# Mutations in a minibinder against a LytTR family regulator

The target was a two-component transcriptional regulator of the LytTR family, from Bacteroidota.

Target sequence: MRVVIIEDEKKTATELVGMLHQLDSEINVEAILPSVSSSIKWLNENLSPELIFSDIQLGDGLSFEIFKEITIEAPVIFCTAFNEYAIRAFESNGIDYLLKPLEEEMLHRSMEKYLRFKSHLLNHNQYTNNLRRVVAEMTTGYKQNILVNYREKIIPLRITDIQFVYAAFGSVYLHDLNANSYPVPYTIELLESMFNPRQFFRANRQFIINRDSIKNIEHYFNRKLYVIMHTETPEKIIISRIKAQLFFKWMEE

Starting minibinder: SPEEREQLRERYDRATILMFLLRQAARGGSFSPFFGDFSPEEIEELRSQAREAIRAYIRFLERLSQ

This is the structural model for those sequences.
């Protein structure tokens, strides 16, 4: 993942780099930019990063000016000592607003928000459906049932009866309490948006898992987690180091 | 309560992503076709609900600091 940091104090930038690498060692911090002017120059001259972490107050102005001057699609996580800019962050490129001093838990949650957002965007074929599902979540709540095809029948499957979702081989499958598997014409990202996040967790790019179907959790190499379900699964369900703390918090809710 | 805080945070998280997408679409970027099925009235309602969810969470945090 390609990341840029906009921060005028070197010690603060170095601390953030350390925190990001603790979350995911494969994060590539491509630049640390100390000012509005240097940020505009760098962003005009280089490939757009995937994510930006930015302070709001810089020595030569507010970082909001950067995102007025250039058109960039990269979302921004604002990290600042000041409360008064919160609404302005979301009138800019902001997807989150973190108060300094940064806490590992808050950074984790912002990163999980970004990963969820990224997975919605990477599936262009289900793009419009994903947005309509986000809207539905904001206005009406989560679905209770989903219609699936089984042989020549249409079956209303209760979402709480789904043990897990499995994405493989260009297809997405729902696995129910009775060990039946149903192919569905949805992306895993759309299904994630339709399901209650208190009940279901996106474990990785292939799996969404039901809280009630988890048998136990084992440590796996490289600080990953192996989730063991009550039923057999097509593959091992592995949770990355970046998601592990979020997963444990989700389990304790 | 912890449940209320998490519910407000979940609404906040979804609202912030929606505001970002709406802003990028208004600028004519790669997200503009994403909203092609929405009427202008629907888009304004979405923006209003998202803004309110963000304000609700920020007000909640401000109350905790008092």
């Amino acid at each position: 993942m390609r990341v840029v940091i906009i921060e005028d104090e070197k010690k603060t930038a170095t601390e953030l780099v350390g925190m990001l690498h603790q979350l995911d060692s494969e994060i590539n911090v491509e630049a640390i930019l100390p000012s509005v002017s240097s940020s505009i120059k760098w962003l005009n001259e280089n490939l757009s990063p995937e994510l930006i972490f930015s302070d709001i107050q810089l020595g030569d102005g507010l970082s909001f000016e950067i995102f007025k001057e250039i058109t960039i699609e990269a979302p921004v996580i604002f990290c600042t000592a000041f409360n008064e800019y919160a609404i302005r962050a979301f009138e800019s490129n902001g997807i989150d607003y973190l108060l300094k001093p940064l806490e590992e838990e808050m950074l984790h949650r912002s990163m999980e928000k970004y990963l969820r957002f990224k997975s919605h965007l990477l599936n262009h074929n289900q793009y419009t459906n994903n947005l309509r599902r986000v809207v539905a979540e904001m206005t009406t709540g989560y679905k209770q049932n989903i219609l699936v095809n089984y042989r020549e029948k249409i079956i209303p499957l209760r979402i709480t009866d789904i043990q897990f979702v499995y994405a493989a081989f260009g297809s997405v499958y729902l696995h129910d309490l009775n060990a039946n598997s149903y192919p569905v014409p949805y992306t895993i990202e759309l299904l994630e948006s339709m399901f209650n996040p208190r009940q279901f967790f996106r474990a990785n790019r292939q799996f969404i898992i039901n809280r009630d179907s988890i048998k136990n959790i084992e440590h796996y190499f490289n600080r990953k987690l192996y989730v063991i379900m009550h039923t057999e699964t097509p593959e091992k369900i592995i949770i990355s180091r970046i998601k592990a703390q979020l997963f444990f918090k989700w389990m304790e809710e | 309560s912890p449940e209320e805080r998490e519910q407000l945070r979940e609404r906040y998280d979804r609202a912030t992503i929606l505001m970002f997408l709406l802003r990028q679409a208004a600028r004519g970027g790669s997200f503009s076709p994403f909203f092609g099925d929405f009427s202008p009235e629907e888009i304004e309602e979405l923006r209003s609900q998202a803004r309110e969810a963000i304000r609700a969470y920020i007000r909640f945090l401000e109350r905790l600091s008092q």

All structures and binding changes below came from computational prediction, not measurement.

## 1. Glu10→Lys/Arg27→Gln

Binder Glu10 grazed target Arg109, while Arg27 lay against target Thr71 and hydrogen-bonded to Asn93 and the Ile70 backbone. The predicted binding verdict was strongly unfavorable, and the starting design remained the running best. The variant could not be placed reliably. Repulsion between Lys10 and target Arg109 was one possible cause.

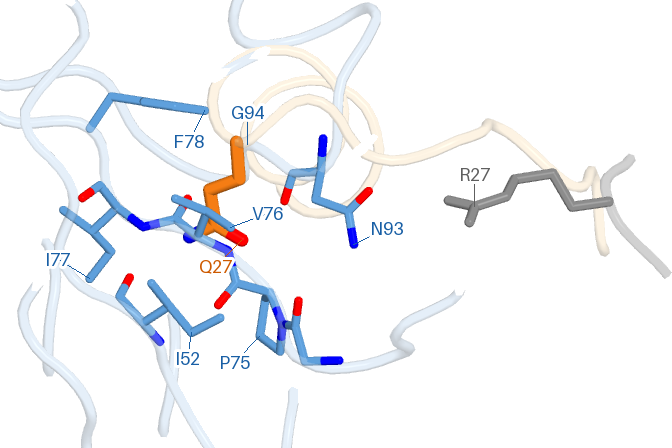
Arg27→Gln laid onto the earlier pose near target Pro75, Asn93 and Gly94, with the old side chain gray, the new one orange and target residues blue. Throughout, dashed lines are the polar contacts of just the one model drawn; the description keeps to bonds found in a majority of the models.

## 2. Phe31→Tyr/Glu44→Arg/Phe60→Tyr

Binder Phe31 rested on target Leu121; Glu44 and Phe60 had no persistent partners. The predicted binding call was no change, and the mutations were dropped. Tyr31 kept target Leu121 and added Phe117, but positions 44 and 60 stayed unengaged, so the interface gained little.

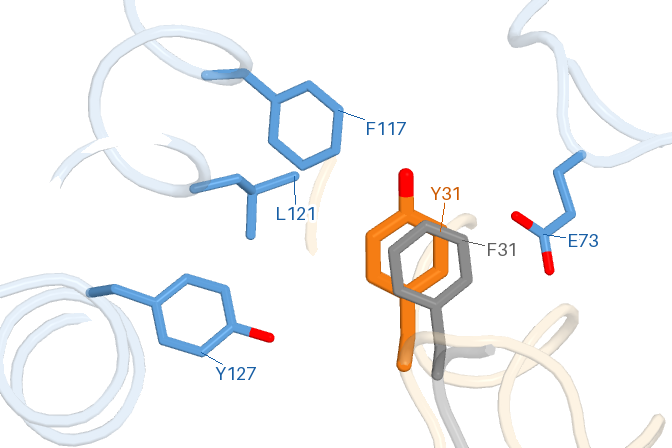
Phe31→Tyr with target Phe117, Leu121 and Tyr127.

## 3. Arg27→Ser/Phe31→Ser

Binder Arg27 reached target Ile70, Thr71 and Asn93, and Phe31 touched Leu121. With both serines in place, modelled binding roughly matched the running best, which was retained. Neither serine held a contact, suggesting that both original side chains were dispensable and casting more suspicion on Lys10 in design 1.

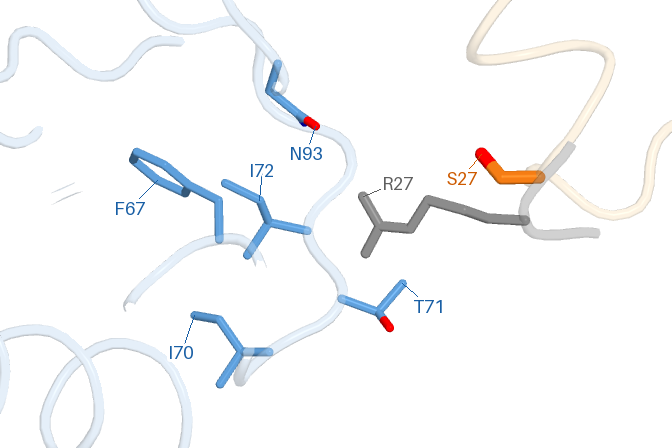
Arg27→Ser with target Ile70, Thr71 and Asn93.

## 4. Phe34→Leu/Glu44→Arg/Leu61→Arg

Binder Phe34, in helix 2, lay on target Tyr127 and Leu131; Glu44 and Leu61, in helix 3, made no lasting contact. This combination improved predicted binding and became the running best. Leu34 preserved both contacts and Arg44 remained free. Arg61 reached a target strand, lying against Leu99 and hydrogen-bonding to the Tyr97 backbone. Its length and polar tip offered a plausible explanation, although it was not tested alone.

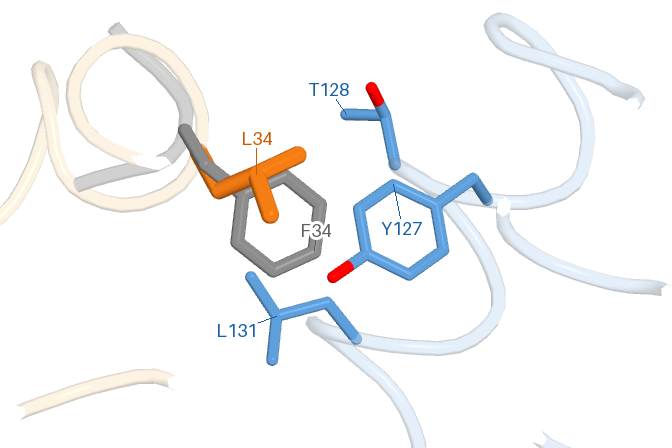
Phe34→Leu with target Tyr127, Thr128 and Leu131, the old binder laid onto the new pose.

## 5. Phe20→Glu/Arg27→Met/Glu52→Arg

Binder Phe20 covered target Ala74, Pro75, Asn93, Ile95 and Phe117. Arg27 now touched only target Thr71, and Glu52 had no regular partner. The computed verdict on binding was neutral, leaving design 4 as the running best. Glu20 still lay against target Pro75, Ile95 and Phe117, while Met27 met Glu73 and Arg52 met Pro197. These additions may have offset the missing ring.

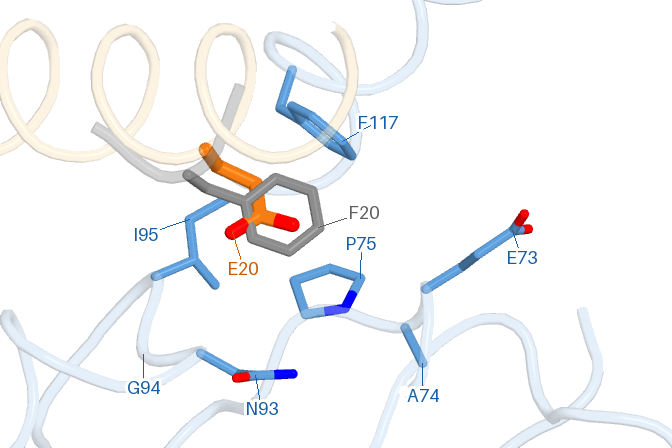
Phe20→Glu with target Ala74, Pro75, Ile95 and Phe117.

## 6. Thr16→Asn/Phe31→Tyr

Binder Thr16, in helix 1, nestled against target Phe90 and Ile95, hydrogen-bonding to Lys113 and the Ile95 backbone. Phe31 touched target Glu73, Phe117 and Leu121. The predicted call was a large loss of binding, and the pair was discarded. Asn16 lost both hydrogen bonds and target Phe90, and Tyr31 lost Phe117. Because Tyr31 had been tolerated in design 2, the likelier cause was an amide that fitted poorly where a hydroxyl had sat.

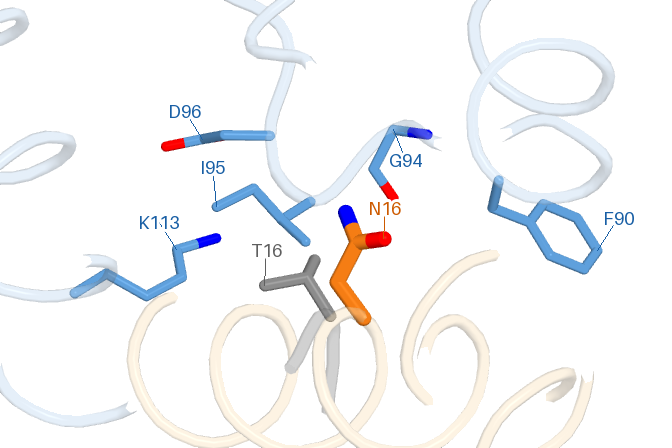
Thr16→Asn with target Phe90, Ile95 and Lys113.

## 7. Tyr12→Trp/Phe35→Thr

Binder Tyr12 lay against target Phe90 and hydrogen-bonded to Asp96 and the Tyr97 backbone; Phe35 covered Leu131. With these mutations, predicted binding was much weaker than for the running best, which stood. Trp12 kept target Phe90 and Asp96 and leaned on Tyr97, but both it and binder Arg61 lacked the bond to that backbone. Thr35 lost target Leu131. Either the disturbed strand contacts or the reduced hydrophobic cover could have been responsible.

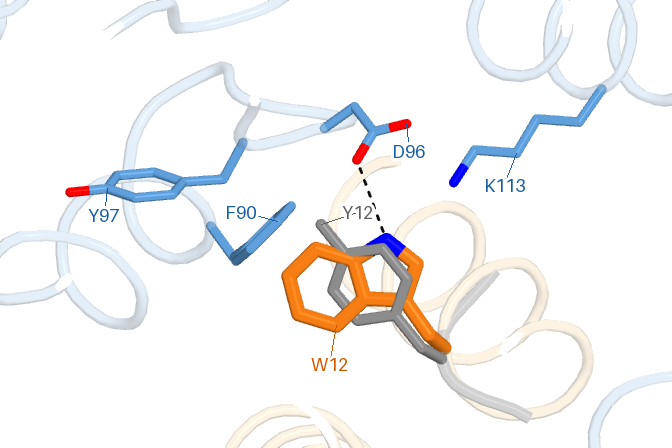
Tyr12→Trp with target Phe90, Asp96 and Tyr97.

## 8. Gln7→Phe/Glu52→His

Neither binder Gln7, in helix 1, nor Glu52, in helix 3, engaged the target consistently. The pair improved modelled binding and became the running best. Phe7 settled on target Leu190, while His52 lay against Glu192 and Pro197 and hydrogen-bonded to the Glu192 backbone. Binder Glu4 also gained target Thr187. The two rings probably helped by extending the interface over the target's C-terminal region, though their contributions were not separated.

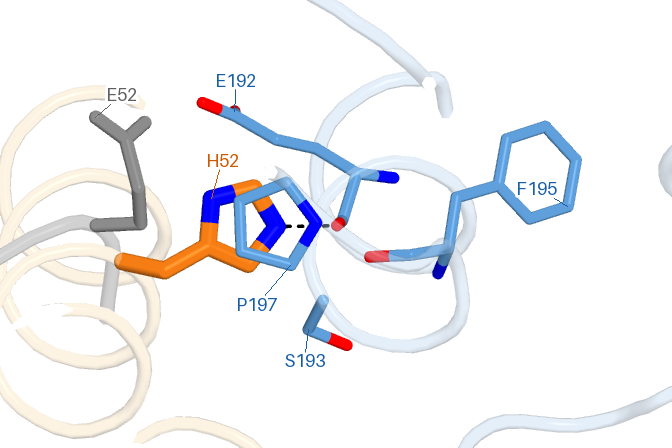
Glu52→His with target Glu192, Ser193 and Pro197.

## 9. Leu18→Phe/Arg51→Asn

Binder Leu18 touched target Met138, and Arg51 formed a salt bridge with Glu91. The predicted binding verdict was unfavorable, so design 8 remained the running best. Phe18 shifted to target Val135, and the short, uncharged Asn51 found no partner. The lost ion pair, the bulkier ring or both may have been costly.

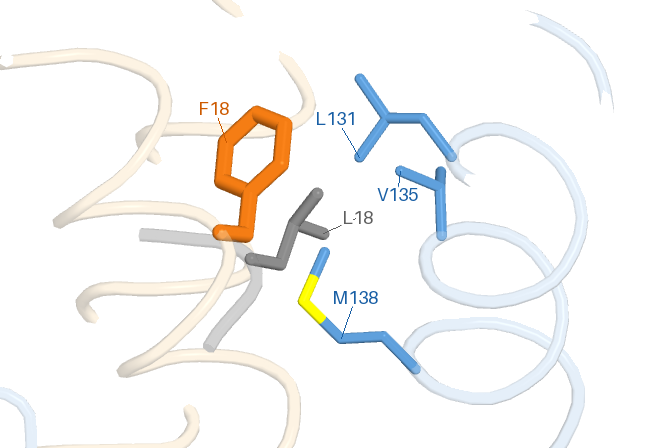
Leu18→Phe with target Leu131, Val135 and Met138.

## 10. Gln24→Tyr/Ser48→Asn

Binder Gln24 only brushed target Ile72, Glu73 and Asn93, and Ser48 had no stable contact. The computed call on binding was a loss, and neither mutation was kept. Asn48 stayed free, while Tyr24 lay against target Glu73 and hydrogen-bonded to it. Binder Ser30 and Phe31 each lost a contact with that glutamate, suggesting that the ring displaced existing interactions.

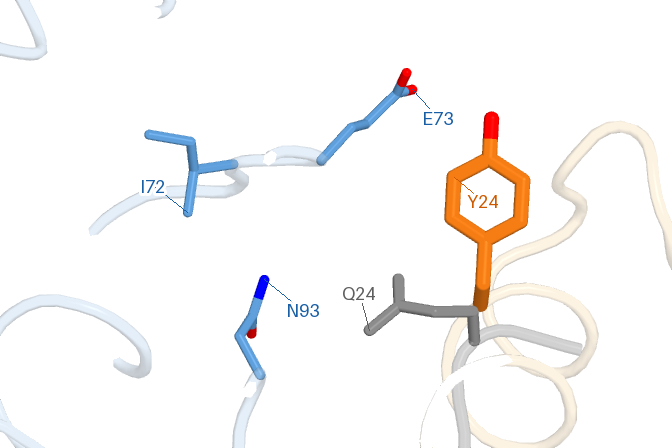
Gln24→Tyr with target Ile72, Glu73 and Asn93.

## 11. Asp13→Ser/Arg61→Phe/Glu62→Asp

Binder Asp13 formed salt bridges with target Arg109 and Lys113, despite sitting near Asp96. Arg61 engaged target Leu99 and the Tyr97 backbone, and Glu62 touched Asn83. With all three replaced, predicted binding fell far below the running best, which was retained. Ser13 merely touched target Lys113, Phe61 lay on Asn83 and Leu99, and Asp62 scarcely reached Asn83. Both salt bridges disappeared, as did the bonds from binder positions 12 and 61 to the Tyr97 backbone, a combined polar loss that probably mattered.

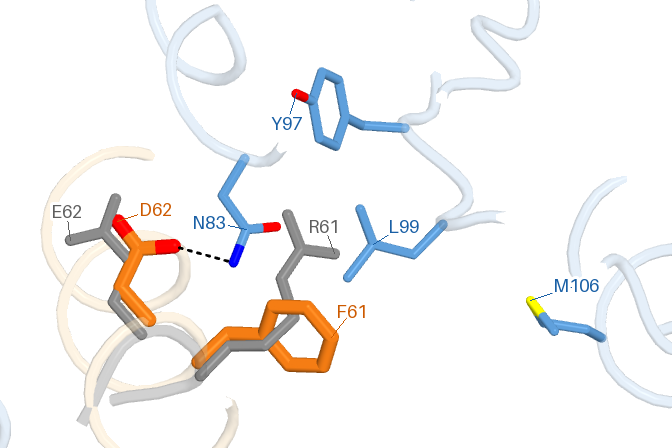
Arg61→Phe/Glu62→Asp with target Asn83, Tyr97 and Leu99.

## 12. Thr16→Ser/Arg23→Asn

Binder Thr16 touched target Phe90 and Ile95 and hydrogen-bonded to Lys113 and the Ile95 backbone. Arg23 lay along target Glu91 and Ser92, bonding to the Glu91 backbone. These mutations improved predicted binding and gave a new running best. Ser16 preserved all of the threonine's contacts, Asn23 hydrogen-bonded to the backbones of target Phe90 and Ser92, and binder Met19 gained Phe90. Smaller side chains may have seated helix 1 more closely while still satisfying the target's polar groups.

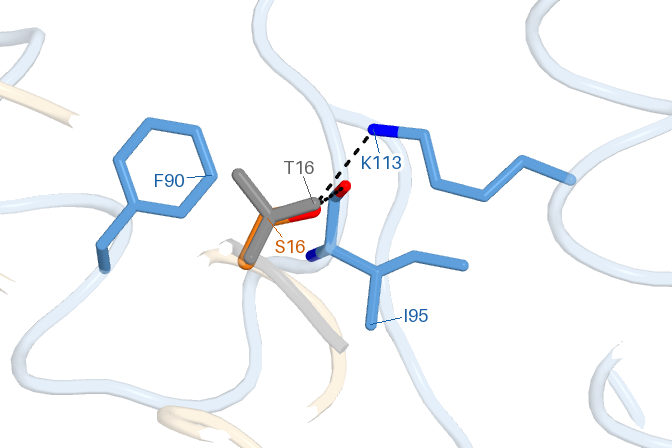
Thr16→Ser with target Phe90, Ile95 and Lys113.

## 13. Leu21→Lys/Arg55→His

Binder Leu21 sat against target Phe117 and Tyr127, and Arg55 against Ile87. The modelled verdict on binding was unfavorable, and design 12 remained the running best. Both replacements kept those partners, and Lys21 added a hydrogen bond to target Tyr127. These contacts did not explain the loss, though a charge may have been poorly accommodated beside the aromatic rings.

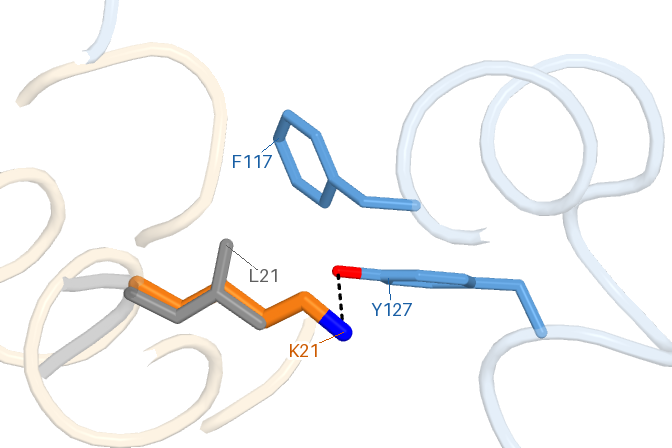
Leu21→Lys with target Phe117 and Tyr127.

## 14. Glu6→Gln/Phe20→Val

Binder Glu6 formed a salt bridge with target Arg109, and Phe20 spanned Ala74, Pro75, Asn93, Ile95 and Phe117. The predicted binding call was a loss, and the pair was set aside. Gln6 lost its partner, and Val20 reached only target Ile95 and Phe117. Since design 5 had tolerated glutamate at position 20, the broken salt bridge or valine's short reach seemed likelier causes than a strict need for a ring.

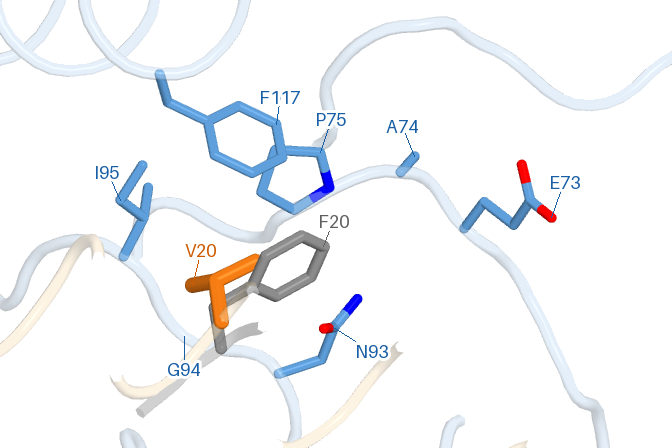
Phe20→Val with target Ala74, Pro75, Ile95 and Phe117.

## 15. Leu21→Asp/Ala56→Ile

Binder Leu21 touched target Phe117 and Tyr127, while Ala56 skimmed Glu189, Glu192 and Ser193. With these mutations, computed binding was weaker than for the running best, and they were dropped. Asp21 left target Phe117 and hydrogen-bonded to His120 and Tyr127; Ile56 pressed against the residues alanine had skimmed. Together with design 13, this suggested that position 21 disfavored either charge, although isoleucine's bulk on a polar surface may also have hurt.

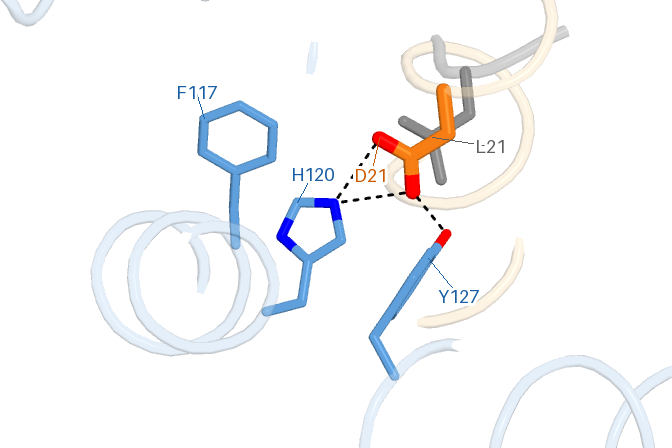
Leu21→Asp with target Phe117, His120 and Tyr127.

## Final design

Design 12 was the overall best, with a confidently modelled interface and predicted binding far stronger than at the start. It carried Gln7→Phe/Thr16→Ser/Arg23→Asn/Phe34→Leu/Glu44→Arg/Glu52→His/Leu61→Arg.

Final sequence: SPEEREFLRERYDRASILMFLLNQAARGGSFSPLFGDFSPEEIRELRSQARHAIRAYIRFRERLSQ

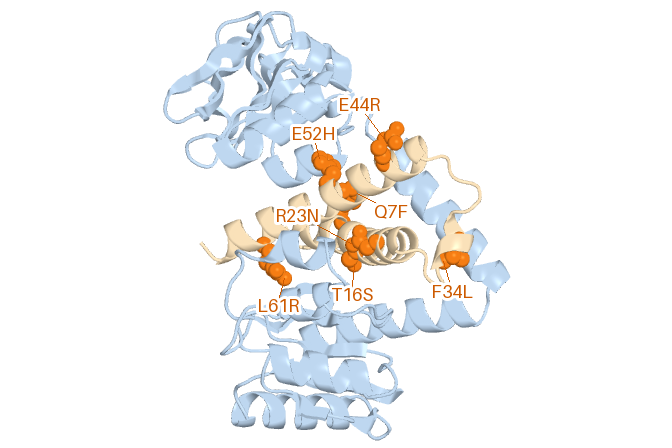
The final complex, with the target pale blue, the binder pale orange and side chains differing from the start as orange spheres.

## What the predictions favored

Because mutations were always combined, the preferences at single positions were inferred. Binder helix 1 carried the core of the interface. The predictions favored Tyr12 against target Phe90, Asp96 and Tyr97, a small hydroxyl side chain at 16, asparagine at 23, and acids at 6 and 13 facing target Arg109 and Lys113. Hydrophobic residues at binder positions 17, 18, 20, 21, 34 and 35 covered target Ile95, Phe117, Tyr127, Leu131 and Met138.

Around this core, the predictions favored binder Phe7 on target Leu190, His52 against Glu192 and Pro197, Arg51 paired with Glu91, and Arg61 reaching the Tyr97 backbone. Binder positions 27 and 31 appeared comparatively tolerant.

The predictions argued against lysine at binder position 10, asparagine at 16, charge at 21, larger rings at 12, 18 and 24, threonine at 35, and removal of the salt bridges. New contacts alone did not ensure better predicted binding, particularly when established ones were lost.